# An antibody Fv against elongation factor 1-beta

Target, elongation factor 1-beta from Candidatus Pacearchaeota: MIIAQLKVMPSSPEDDLTKIESNVTKKLEELEAKLHKNERQPIAFGLNALIFTILWPDKRSLDIVEEEIAKIDNVQSAEIIDARRAVG

Starting Fv: VH: QVQLQQSGPEVVKPGASVKMSCKASGYTFTAYNLHWVRQKPGQGLDWIGYILPEYGAADYDEKFKGKATLTSDTSTSTAYMELSSLRSEDTAVYYCARQLEVDRNSSALDYWGQGTLVTVSS VL: DIVMTQSPDSLAVSLGERVTMNCKSSQSLFDSKNQVNRLAWYQQKPGQSPKLLIYWASTRFSGVPDRFSGSGSGTDFTLTISSVQAEDVAVYYCQQSRSGITFGGGTKLEIK

The site joined the target's first residue, M1, and its tail, R84 to G88, to a strand surface bearing I3, K34, H36 and L55. The heavy chain (HC) covered M1 and the strands with CDR-H2 and shared the tail with the light chain (LC). Antibody residues are marked HC or LC and numbered sequentially along each chain; unmarked residues are the target's. All structures and outcomes here were computed, not measured.

## The heavy-chain loops

The first mutant combined HC N33W, HC H35L, HC A57W and HC S107F, and our model estimated that it greatly diminished binding. Originally, HC N33 hydrogen-bonded to the A86 backbone, HC H35 grazed V87, HC A57 lay against M1, and HC S107 had no stable contact. The mutant could not be placed reliably. Crowding by the new rings was plausible, but no single substitution could be blamed.

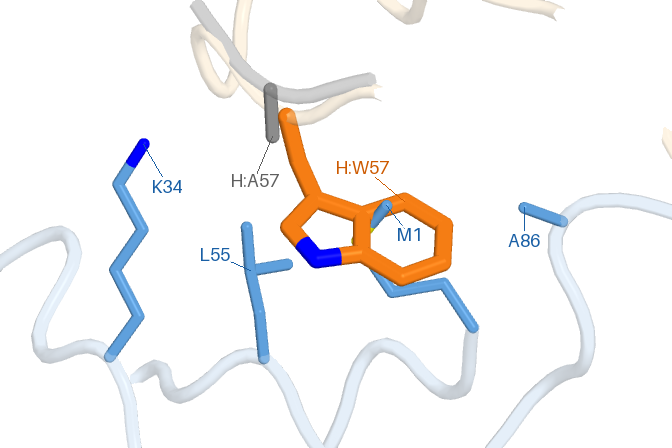
HC A57W overlaid on the earlier pose, with the old side chain gray, the new one orange, and target M1, K34, L55 and A86 blue. Here and below, any dashes link polar atoms that lie close in one sampled model; the text goes by what most predictions agree on, which may be fewer bonds.

HC Y55I behaved as a severely compromised binder in the prediction. The tyrosine had rested on I3, H36 and L55 and hydrogen-bonded to R84; with isoleucine, no convincing complex formed. A shorter, branched side chain lacking a hydroxyl probably could not span that surface.

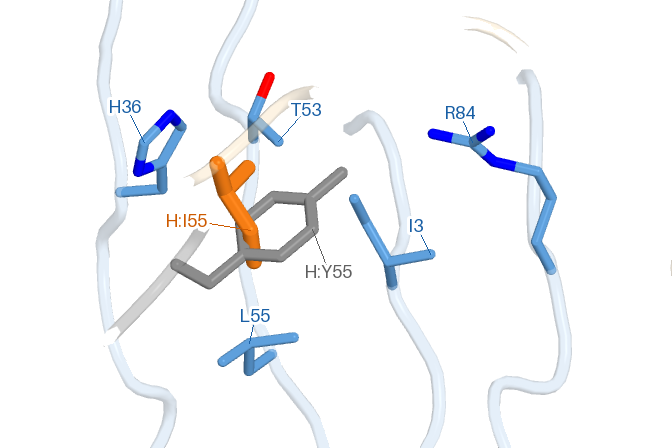
HC Y55I with target I3, H36, T53, L55 and R84.

For predicted binding, HC N105L was inconsequential. Neither side chain at this CDR-H3 position steadily engaged the target. Hydrogen bonds appeared between the HC Y55 backbone and K34, and between LC R38 and the G88 backbone, without evident benefit.

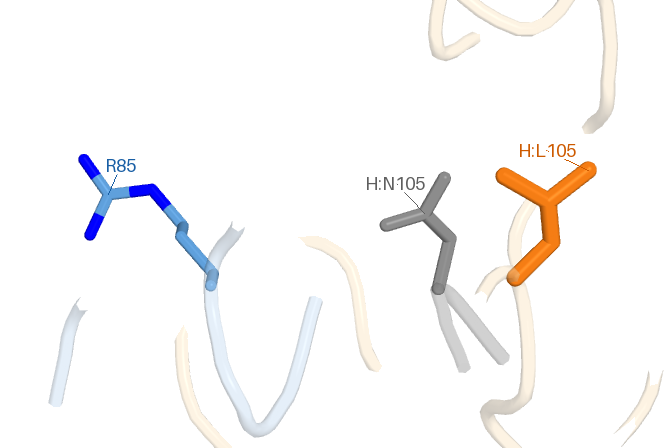
HC N105L with target R85.

For HC D59T, binding was expected to deteriorate sharply. The aspartate had leaned on M1 close to the like-charged D58, yet removing its charge left the docking uncertain. Its fit against M1 may have mattered more than any repulsion.

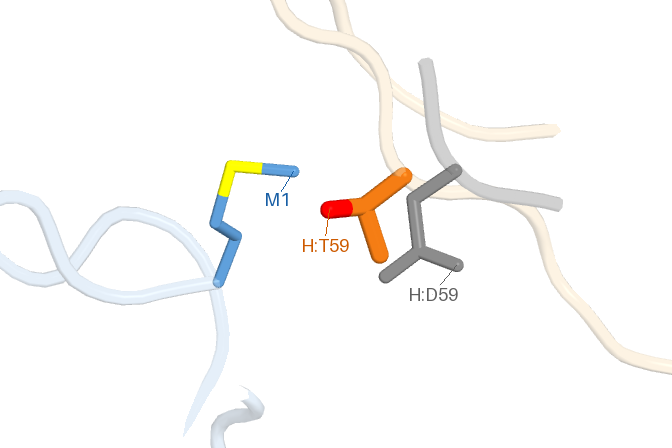
HC D59T with target M1.

HC E54Y was evaluated next, and the computed verdict was strongly unfavorable. The glutamate had only brushed H36, so the contacts did not explain why the mutant found no dependable orientation.

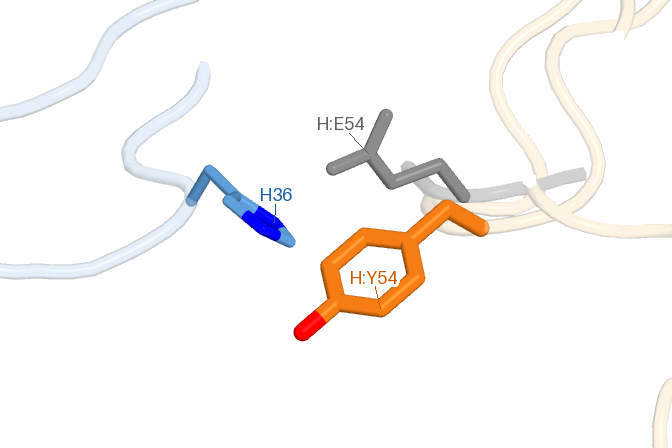
HC E54Y overlaid on the earlier pose, with target H36.

Modelled binding with HC L52K worsened drastically. The leucine had nestled against M1 and A86, and the lysine mutant gave no credible arrangement. Burying a charge among these nonpolar groups was probably costly.

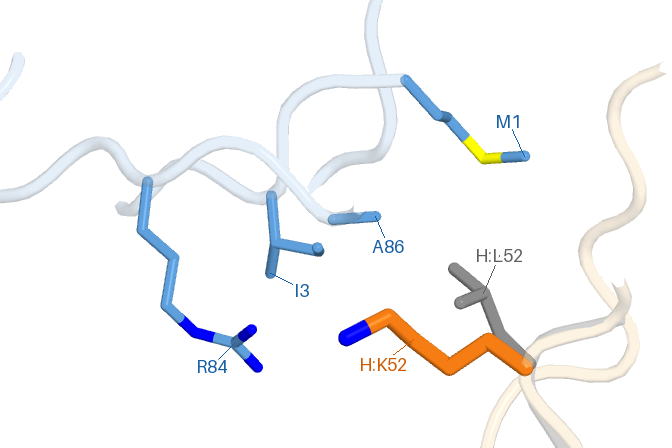
HC L52K overlaid on the earlier pose, with target M1, I3, R84 and A86.

Our model estimated that HC L52F also greatly diminished binding. Phenylalanine kept the hydrophobic character facing M1 and A86, but the complex was again poorly defined. Shape apparently mattered too, with little room for a rigid ring.

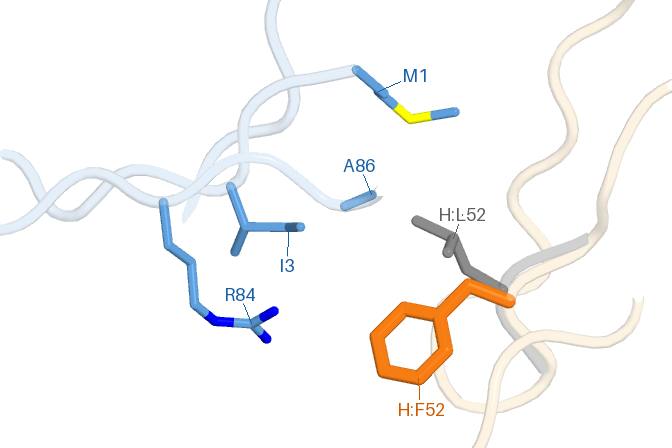
HC L52F overlaid on the earlier pose, with target M1, I3, R84 and A86.

## Around the target's arginines

The mutant carrying HC E54R, HC Y55A, HC S107Y and LC R98P behaved as a far poorer predicted binder. It removed the positive LC R98 from beside R85, but also the aromatic ring covering the strands; the other two positions had made little or no contact. No trustworthy pose emerged. Losing HC Y55 was a likely contributor, given the isoleucine result, although this mutant did not isolate it.

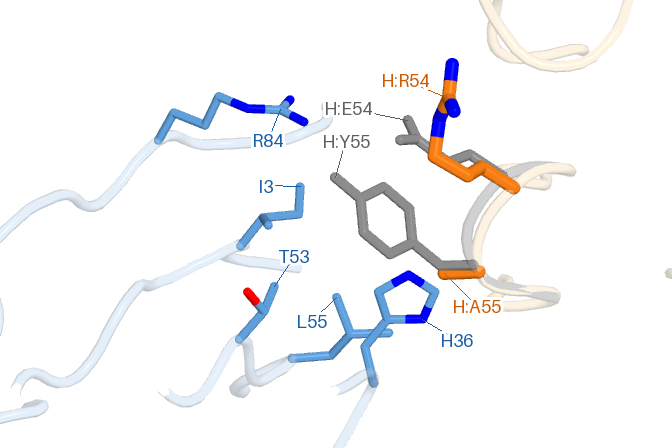
HC Y55A and HC E54R overlaid on the earlier pose, with target I3, H36, L55 and R84.

For modelled binding, combining HC H35L, HC E54S, HC R104Y and LC S97H was very harmful. HC R104 had sat near the like-charged R84, while the others had skimmed V87, H36 and G88, respectively. The Fv could no longer be positioned with confidence, and these marginal contacts did not reveal why.

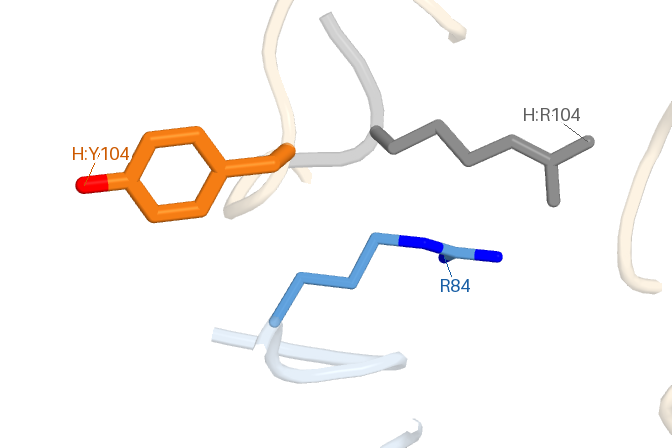
HC R104Y overlaid on the earlier pose, with target R84.

## The K34 strand and the A86 backbone

For HC G56D, still made on the starting design, binding was expected to improve. Aspartate kept the glycine's backbone hydrogen bond to K34, and the HC Y55 backbone gained one to the same residue. That bond had also appeared with HC N105L to no effect, so attraction to the lysine or a stiffer loop may have contributed. This mutant became the current lead.

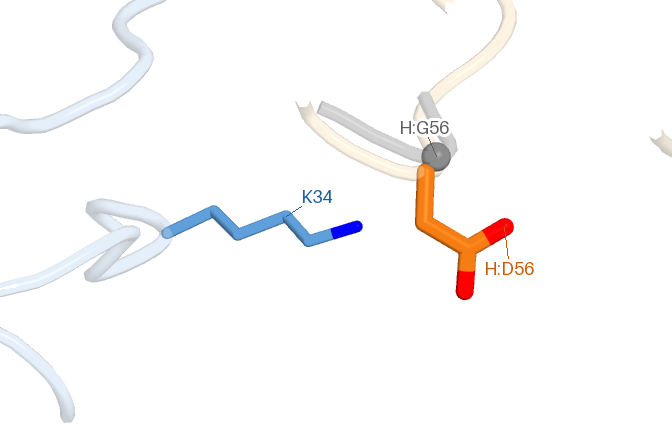
HC G56D with target K34.

HC Q99V was evaluated on that background, and the prediction was unfavorable. The CDR-H3 glutamine had hydrogen-bonded to the A86 backbone, whereas valine, short and nonpolar, made no lasting contact. The HC Y55 bond to R84 reappeared but evidently did not compensate.

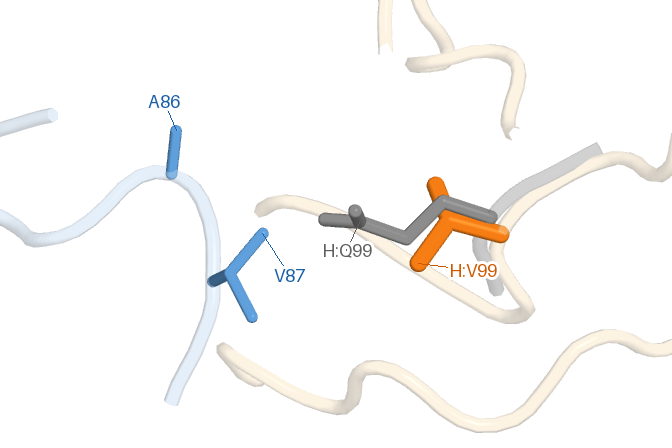
HC Q99V with target A86 and V87.

Predicted binding with HC N33Y worsened greatly. The CDR-H1 asparagine had also bonded to the A86 backbone, and tyrosine left no well-defined complex. As with the earlier tryptophan, a large ring may have crowded the tail.

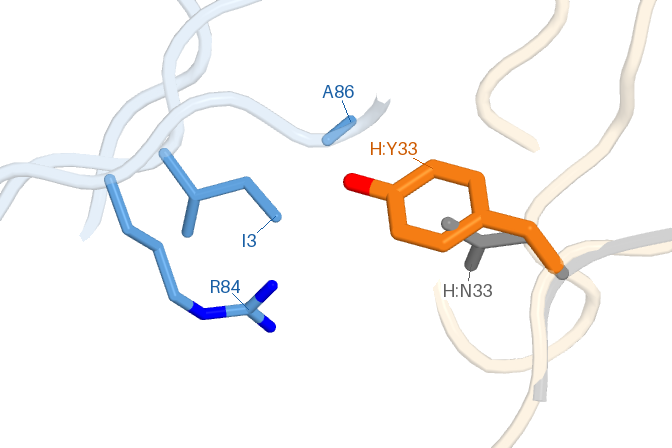
HC N33Y overlaid on the earlier pose, with target I3, R84 and A86.

## CDR-L3 and the surrounding loops

Our model estimated that LC S99D boosted binding. The serine had scarcely reached K59, while aspartate formed a salt bridge with it, the likely source of the gain. It joined HC G56D in the current lead.

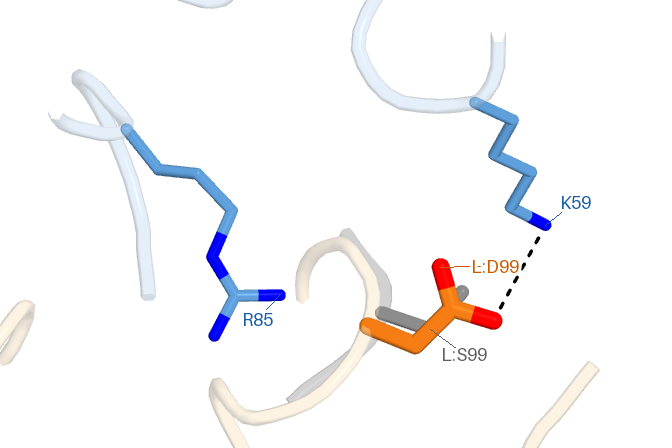
LC S99D with target K59 and R85.

The mutant adding HC L52M, LC V36I, LC R38L and LC R98E behaved as an improved binder in the model. HC M52 kept M1 and A86 and also reached I3 and L55, suggesting that a flexible, uncharged chain fitted where lysine and phenylalanine had not. LC E98 replaced a glancing contact with R85 by a salt bridge and a backbone hydrogen bond. LC L38 lay against G88 as the arginine had, and LC position 36 still made no steady contact.

Elsewhere, HC N105 engaged G88 and HC S107 settled against V87, while HC N33 lost its bond to A86. All four substitutions passed into the current lead, their separate contributions unknown.

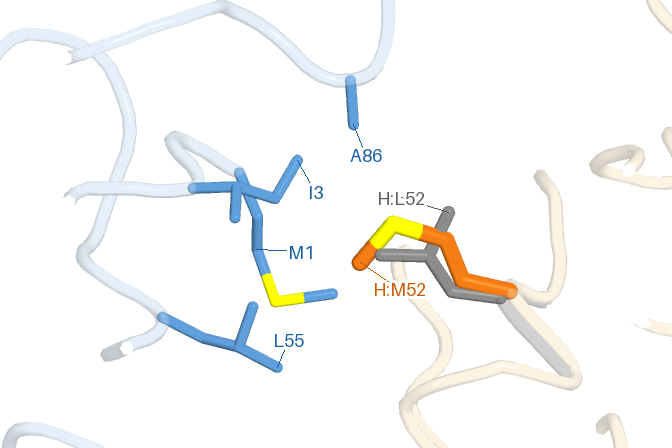
HC L52M with target M1, I3, L55 and A86.

For HC Y32H, binding was expected to remain about the same. Neither ring at this CDR-H1 position consistently touched the target. The HC N33 bond to A86 returned without evident benefit, and the substitution was not kept.

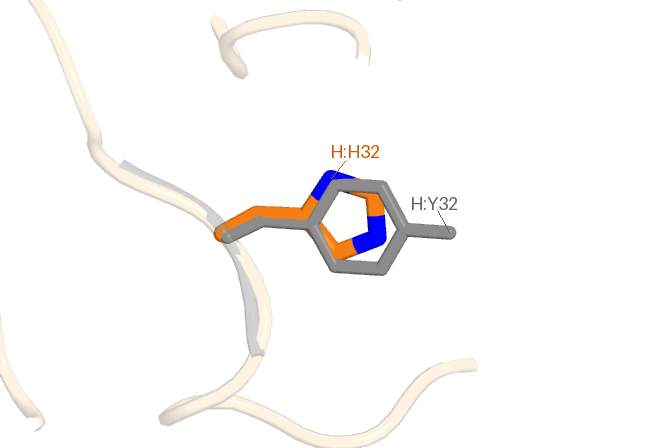
HC Y32H, with no target residue close enough to be drawn.

For predicted binding, LC I101R was very harmful. Arginine still met V87 as the isoleucine had, and HC N33 regained its bond. However, HC Q99 and HC N105 lost their hydrogen bonds to the tail's backbone, and HC S107 came off V87. A long, charged side chain beside that valine probably disturbed how the tail sat against CDR-H3.

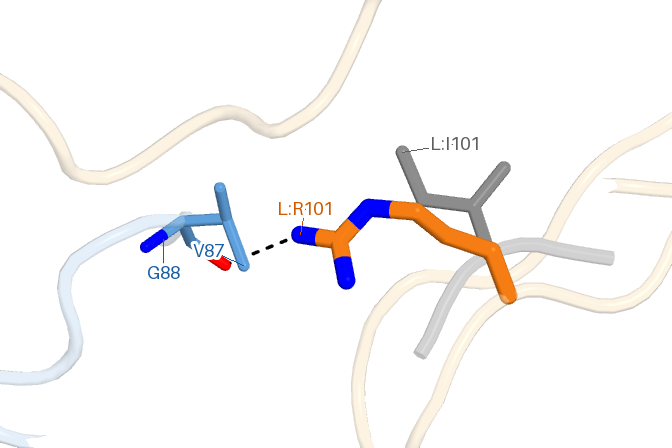
LC I101R with target V87 and G88.

## The whole interface

The best design carried HC L52M, HC G56D, LC V36I, LC R38L, LC R98E and LC S99D. Its interface was confidently modelled, and it was predicted to bind far better than the starting Fv.

Final Fv: VH: QVQLQQSGPEVVKPGASVKMSCKASGYTFTAYNLHWVRQKPGQGLDWIGYIMPEYDAADYDEKFKGKATLTSDTSTSTAYMELSSLRSEDTAVYYCARQLEVDRNSSALDYWGQGTLVTVSS VL: DIVMTQSPDSLAVSLGERVTMNCKSSQSLFDSKNQINLLAWYQQKPGQSPKLLIYWASTRFSGVPDRFSGSGSGTDFTLTISSVQAEDVAVYYCQQSEDGITFGGGTKLEIK

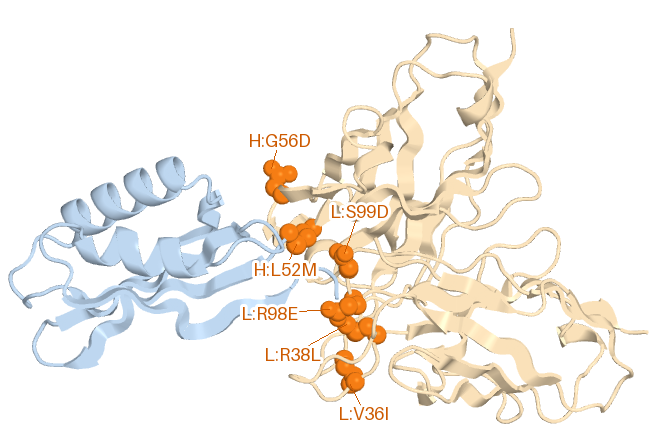
The final complex, with the target pale blue, the binder pale orange and the substituted side chains as orange spheres.

The predictions favored an interface built on CDR-H2: tyrosine at HC 55 across I3, H36 and L55, a flexible nonpolar side chain at HC 52, and HC Y50, HC A57 and HC D59 retained around M1. The tail was best served by glutamine at HC 99 for the A86 backbone and isoleucine at LC 101 for V87. Around this core, the better designs placed acidic residues by the target's basic ones, with HC 56 near K34, LC 99 at K59 and, tested only in combination, LC 98 at R85.

The predictions argued against large rings at HC 33, 52 or 54, positive charge at HC 52 or LC 101, and shortening HC Y55 or HC Q99. They gave no support to removing a like charge for its own sake, since replacing HC D59 was heavily penalized despite its closeness to D58.